The binder covers a largely hydrophobic surface on a small secreted protein from Lentzea, formed by target helices and an adjoining loop.

Target sequence: MARAVVAVLSSVLVASCTGGSPTSTTPTATEADVVAWLDQVCGAVAGTASGLSTEPSIDLSDPAKLKAGLSDWLSIQLAAAEKSAGELEPLENGPHPKAGELVGAAENGVGQIRTLLSDTKSKVDSAPDATAVITAFTEMMTKAAAVENTGADVRRKVDESGLAEAAKKAGKCRELDPSTSSQPTS

Starting binder, a 63-residue minibinder: MFEKKILINMIPIIEEFIAVLRKMLEKLPDDDDGEEEKKKIKKLLDKLRPLLNKYINKIKKQQ

This is the structural model for those sequences.
């Protein structure tokens, strides 16, 4: 009479022990992986840059239309910058030792744009007259020069990280700065 | 990078803003309140014109 008082206990151990999900081995990043990641970074930034290509509605004869038109334009830009920030966050973990630092610089630049747009929209929405609306928007444009310095910092980090050649191969990086791609005399 | 794209897109906005501010100067009265408002607008124009020229010159240098 074979009473298998069954070592059910043993079978559980066997099922769980084999390093079977195995290859959590982190793969070595390839140039193709880095190019694809940079393409995503540039794509995330491009949403903010392309939004600025739309023109705001300006109507001198109707202060309410001027205010509403500028407020609506600012809302569109702010939403685009918020979307860019959300897309950049997961890219911090990209396949490069400097990914966090590079994406962090891009996030800081987008964050400065978000703050500038939000502050300007608040001033426009609370403005008592057309002159106050135009003053707020003009101050925004004067302050936008600070974004130029952030872009230079990102470019420097790309160069210092050895990523300039990979960025040239990333289609959305080329689309973002077509003047750079027109000088391939290297 | 996106700096050049921002500069190109900002130029027509700055030009339109200068035109708007000039039209406001033409409409303002010559009384004390109108003269105070004209001073504010002239200060804005003094900021915008150099900024416009700076952006135009940066784009020319990059070509």

The binder's first helix runs along target Leu52, Pro56, Ile58 and Phe137, while its second lies against target Thr131, Thr138, Met141 and Glu148. All structures and binding effects here are computed, and none has been tested by experiment.

## Mutant 1: L48D, L51D, K58T

This combination is predicted to be damaging. In the binder's second helix, Leu48 packs against target Thr138, Leu51 against Met141, and Lys58 forms a salt bridge with Glu148. The mutant cannot be placed reliably. Burying carboxylates and removing the ion pair could both be costly, but their effects are not separable.

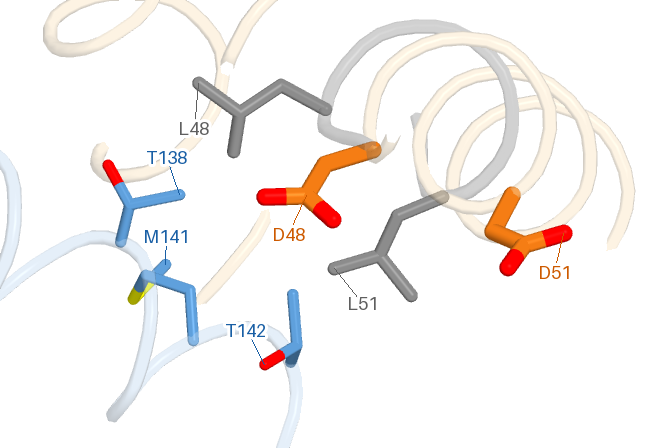
L48D and L51D near target Thr138, Met141 and Thr142, with old side chains gray, new ones orange and target residues blue. Here and below, any dashes link polar atoms that lie close in one sampled model; the text counts only contacts that most of the models share.

## Mutant 2: N9E

N9E is predicted to be tolerated. Binder Asn9, in the first helix, touches target Leu52 and Ser53, whereas glutamate retains only Leu52. With no net benefit, the starting sequence remains the working design.

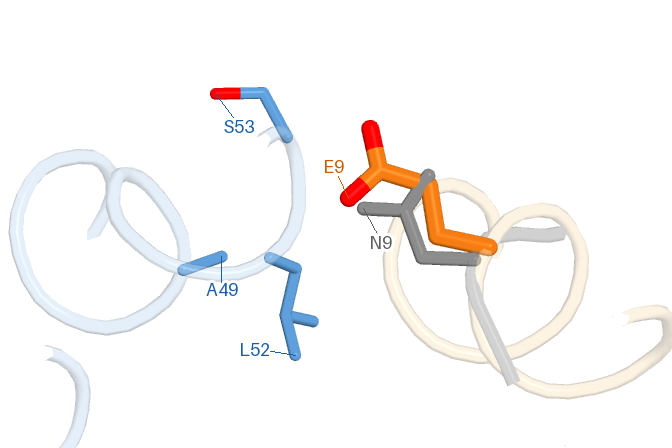
N9E beside target Ala49, Leu52 and Ser53.

## Mutant 3: M10L

The modelled interface improves with M10L, which enters the working design. Binder Met10 reaches target Leu52 and Met141; leucine keeps only Met141. Elsewhere, binder Ile13 gains target Phe137 and binder Met24 loses Ile134. The less flexible leucine may help the first helix settle, though the contacts give no clear explanation.

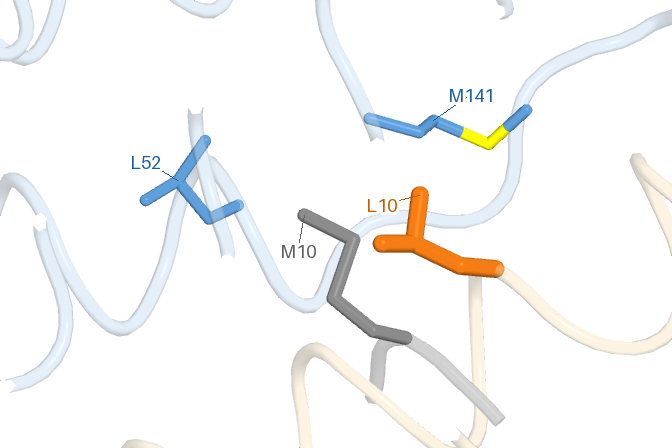
M10L with target Leu52 and Met141.

## Mutant 4: K54M

K54M leaves the modelled interface essentially unchanged and is not kept. At this second-helix position, lysine and methionine both just graze target Ala145, so the charge seems to matter little.

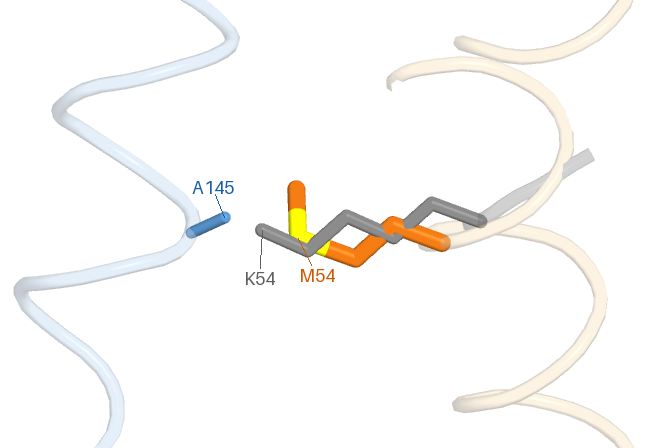
K54M next to target Ala145.

## Mutant 5: L10F

L10F is predicted to be advantageous and joins the working design. The ring preserves leucine's contact with target Met141 and adds Ala144. The binder shifts, and its Asn9 gains a hydrogen bond to the backbone of target Thr54. A broad aromatic side chain plausibly fills this nonpolar site better than either aliphatic predecessor.

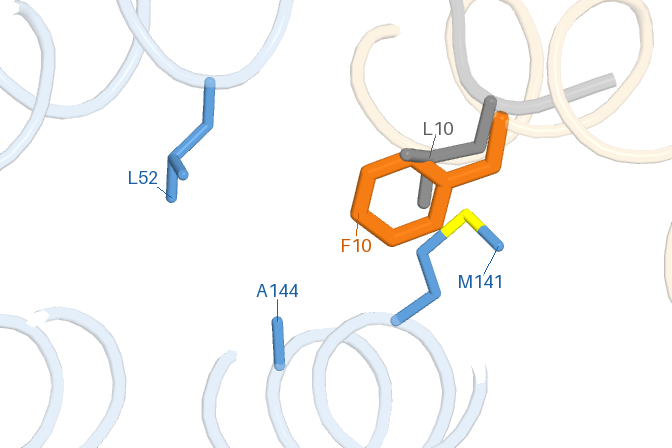
L10F among target Leu52, Met141 and Ala144.

## Mutant 6: F17A

With F17A, the modelled interface deteriorates sharply. Binder Phe17, in the first helix, nestles among target Leu70, Ile134, Phe137 and Met141. Alanine yields no dependable binding arrangement, probably because a methyl group leaves this hydrophobic pocket empty.

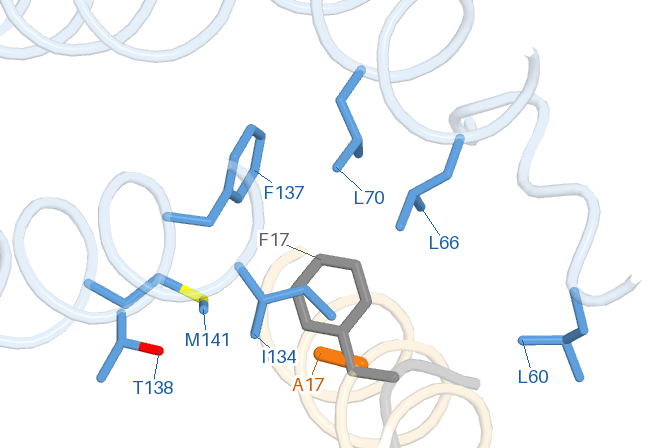
F17A amid target Leu70, Ile134, Phe137 and Met141.

## Mutant 7: L7W, I13Y, Q63W

Together these substitutions are predicted to be severely damaging. Binder Tyr13 retains isoleucine's contacts with target Pro56 and Phe137 but loses Met141, and binder Asn9 loses its bond to Thr54. Binder Trp7 only brushes target Ala145 and Glu148, where leucine had no steady partner; position 63 makes no lasting contact either way. Crowding by tyrosine is a possible cause, but is not isolated.

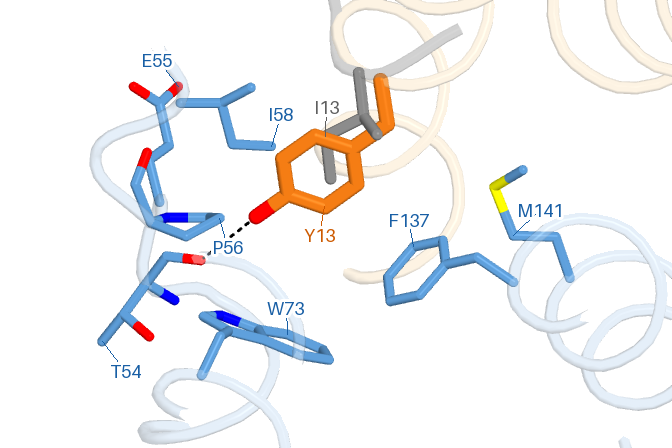
I13Y near target Pro56, Phe137 and Met141.

## Mutant 8: I6H

I6H is predicted to be tolerated, without displacing the working design. Binder Ile6 rests on target Leu52, while histidine finds no stable partner. The binder moves, separating its Phe10 from target Ala144 and its Ile13 from Met141. These particular contacts appear dispensable in the shifted arrangement.

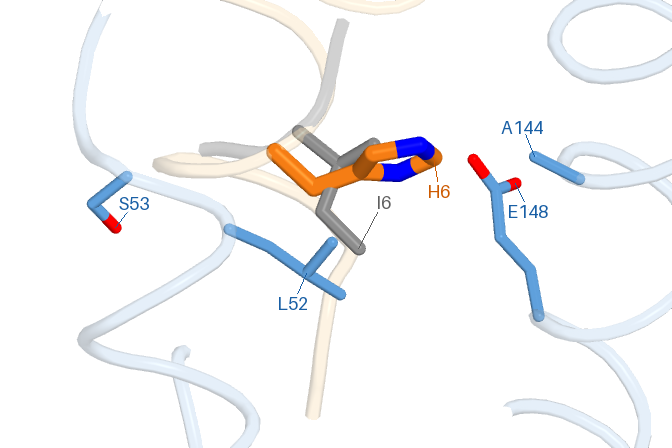
I6H with target Leu52, Ser53, Ala144 and Glu148.

## Mutant 9: F10L, E37M, L51F

The modelled interface deteriorates greatly in this mutant, and its placement becomes uncertain. Beforehand, binder Phe10 contacts target Met141 and Ala144, Glu37 hydrogen-bonds to target Thr131 near the like-charged Asp129, and Leu51 skims target Thr138 and Thr142. F10L reverses an earlier gain and probably contributes, but the other substitutions' shares are unknown.

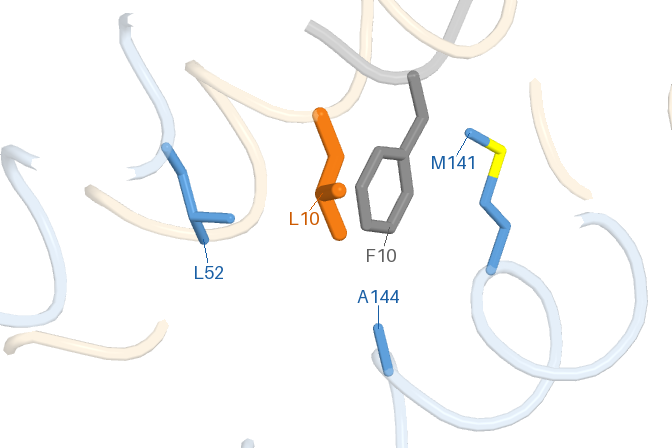
F10L beside target Leu52, Met141 and Ala144.

## Mutant 10: F2L, F10M, L48W

This set is predicted to be highly damaging. It alters binder Phe2 against target Leu176, Phe10 against Met141 and Ala144, and Leu48 against Thr138, and no convincing complex results. Methionine is already the less favorable choice at position 10, and tryptophan may be too bulky at 48, but neither can be singled out.

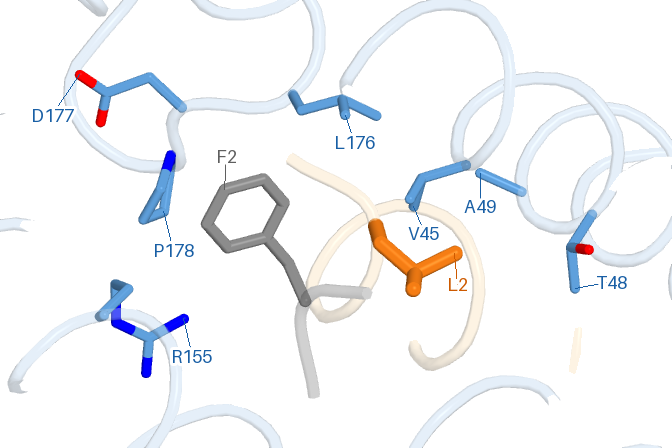
F2L near target Val45, Ala49 and Leu176.

## Mutant 11: L48M

L48M is predicted to be damaging. Binder residue 48 trades target Thr138 for Ile134, while binder Asn9 picks up Glu55. The loss suggests that engaging Thr138 matters more here than simply offering a hydrophobic side chain.

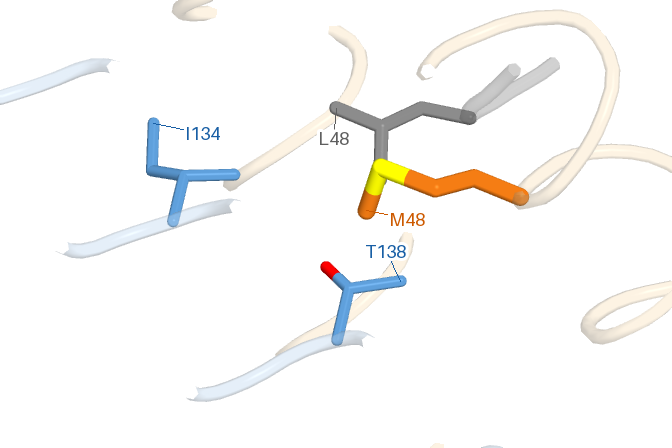
L48M with target Ile134 and Thr138.

## Mutant 12: M1S, I6E, F17A

The modelled interface deteriorates drastically with these substitutions, leaving no trustworthy placement. They replace binder Met1 against target Thr48 and Ala49, Ile6 against Leu52, and Phe17 in its pocket. F17A alone has a comparable effect, so little can be inferred about the other two.

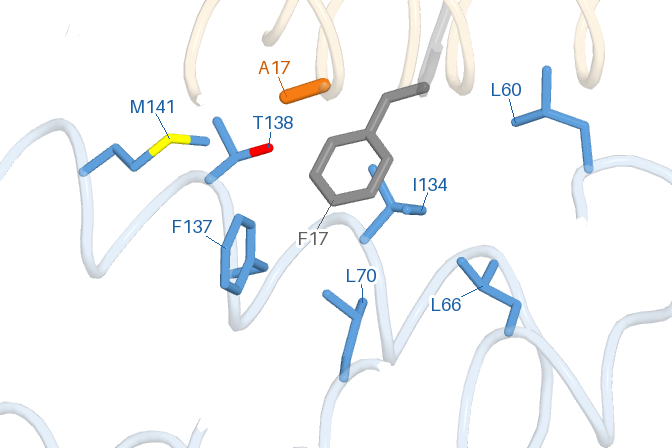
F17A facing target Leu70, Ile134, Phe137 and Met141.

## Mutant 13: I13V

Under I13V, the modelled interface deteriorates. Binder Val13 still meets target Pro56 and Phe137 but no longer reaches Met141, and binder Phe10 exchanges Ala144 for Trp73. Isoleucine's extra carbon probably gives a snugger fit, although mutant 8 shows that losing the Met141 contact is not always costly.

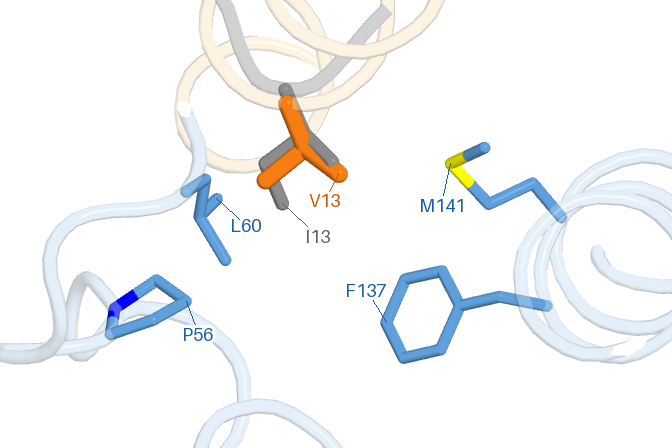
I13V among target Pro56, Phe137 and Met141.

## Mutant 14: N9R

N9R is predicted to be damaging. Binder Asn9 now hydrogen-bonds to the backbone of target Leu52 and Thr54 and touches Ser53; arginine merely lies against Leu52 and Ser53. The binder shifts, bringing its Met1, Glu16 and Ala19 onto target Leu176, Ile58 and Leu60, respectively. These gains apparently cannot replace the short amide's bonds, which are absent from the starting design where glutamate is tolerated.

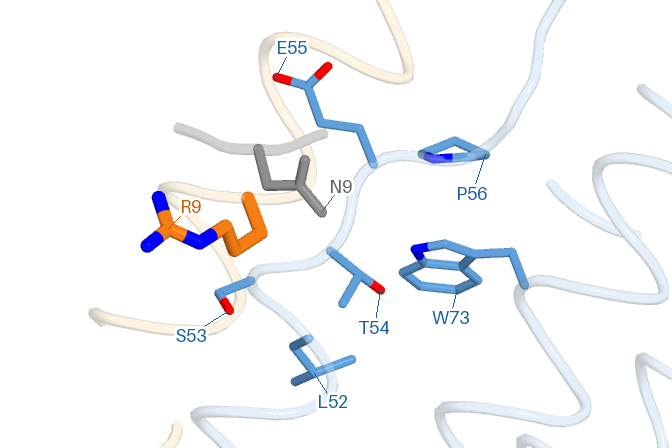
N9R alongside target Leu52, Ser53 and Thr54.

## Mutant 15: F17V

F17V is predicted to be strongly damaging. Binder Val17 keeps target Phe137 but loses Leu70, Ile134 and Met141. The binder repositions, gaining contacts with target Trp73, Ile58 and Thr131, while its Asn9, Glu16 and Leu44 lose Thr54, Leu60 and Ile134, respectively. As with alanine, a small nonpolar group seems unable to fill the pocket.

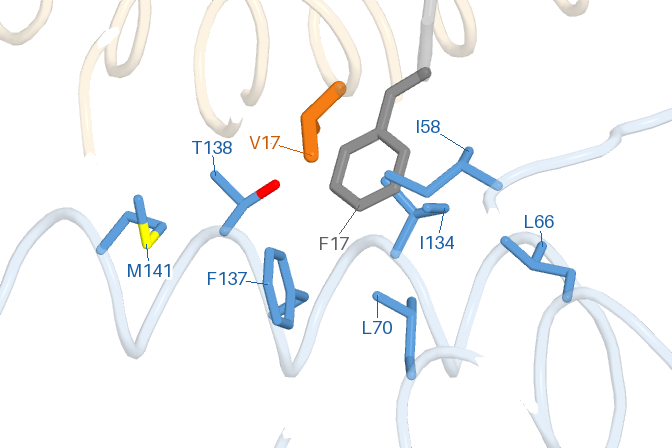
F17V with target Leu70, Ile134, Phe137 and Met141.

## Mutant 16: F2M, E3T, L48Q

The modelled interface improves, and all three substitutions pass into the working design. Binder residue 2 moves from target Leu176 to Ala49, Thr3 settles against Glu148 where glutamate hardly touched, and Gln48 hydrogen-bonds to Thr138 in place of leucine's packing. Binder Asn9 gains target Glu55, Glu16 gains Ile58, and Phe10 swaps Ala144 for Trp73. Removing a negative charge near Glu148 and pairing an amide with the Thr138 hydroxyl could both help, but no substitution can be credited individually.

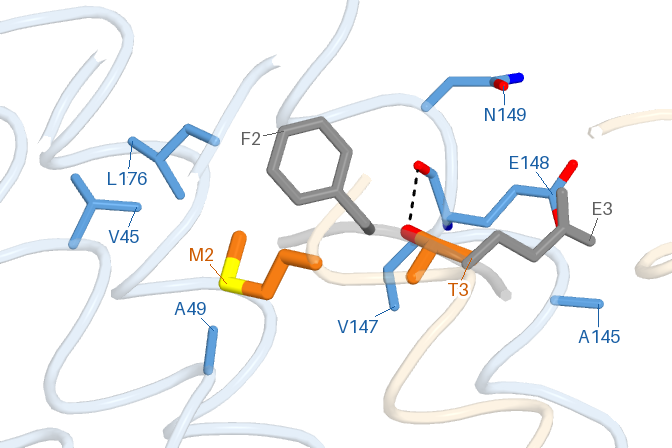
F2M and E3T near target Ala49, Glu148 and Leu176.

## Mutant 17: I6T

I6T is predicted to be tolerated but is not carried forward. Binder Thr6 preserves isoleucine's contact with target Leu52 and adds hydrogen bonding to Ser53. Binder Met1 and Met2 gain target Val110 and Ala144, while Glu16 loses Ile58. The new bonds may only repay the cost of taking polar groups out of water.

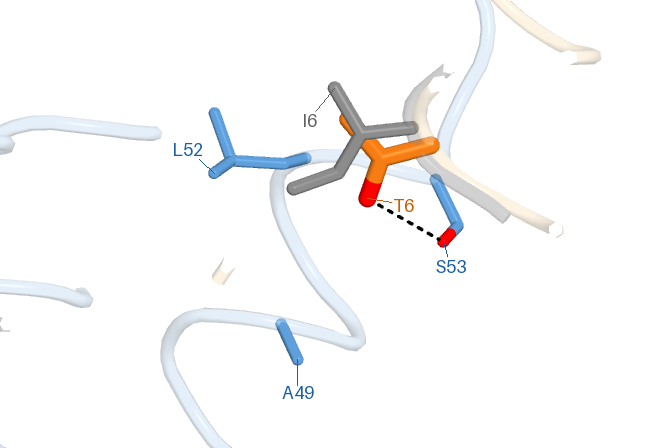
I6T beside target Ala49, Leu52 and Ser53.

## Mutant 18: L51M

L51M causes the modelled interface to deteriorate markedly and is discarded. Binder residue 51 keeps target Met141 but exchanges Thr142 for Thr138. Binder Phe10 loses target Trp73, and Lys58 loses Ala145. Branched leucine may seat the second helix better, though these modest changes do not fully explain so large a penalty.

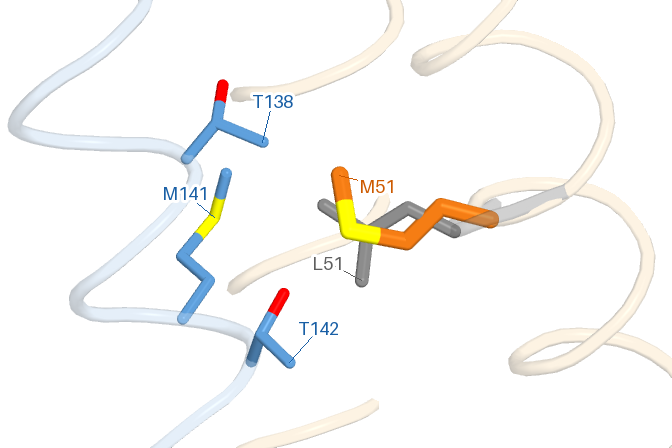
L51M against target Thr138, Met141 and Thr142.

## What this target wants

Mutant 16 is the best design overall. It carries F2M, E3T, M10F and L48Q, and is predicted to bind far better than the starting binder.

Final sequence: MMTKKILINFIPIIEEFIAVLRKMLEKLPDDDDGEEEKKKIKKLLDKQRPLLNKYINKIKKQQ

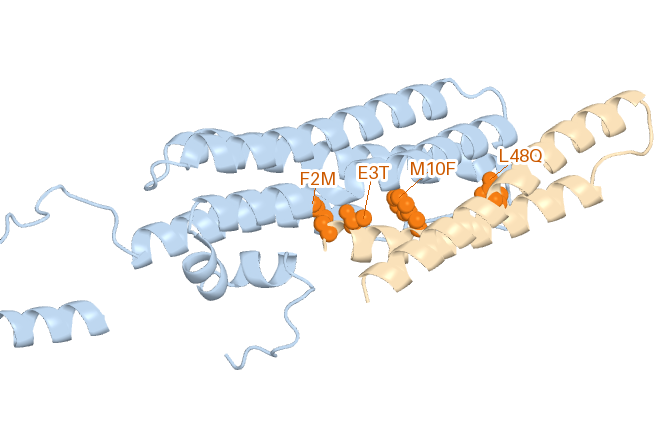
The final complex, with the target pale blue, the binder pale orange and side chains differing from the start as orange spheres.

The predictions favor a hydrophobic ridge along the binder's first helix. Phe17 fills the pocket of target Leu70, Ile134, Phe137 and Met141; Phe10 meets Trp73, Met140 and Met141; and Ile13 lies between them against Pro56, Phe137 and Met141. Beside this ridge, the small amide of binder Asn9 bonds to the target backbone at Leu52 and Thr54.

On the second helix, the models favor Leu51 against target Met141 and Thr142, and a residue 48 that engages Thr138. Gln48 does so by hydrogen bonding, though it is supported only together with Met2 and Thr3. Binder Lys58 pairs with target Glu148, a contact never tested alone. Binder positions 6 and 54 accept the alternatives tried individually.

The predictions argue against shrinking binder residues 13 or 17, abandoning the ring at 10, placing arginine at 9, or using methionine at 48 or 51. Aspartates or large aromatics at 48 and 51 also look risky, but that evidence comes only from combined substitutions.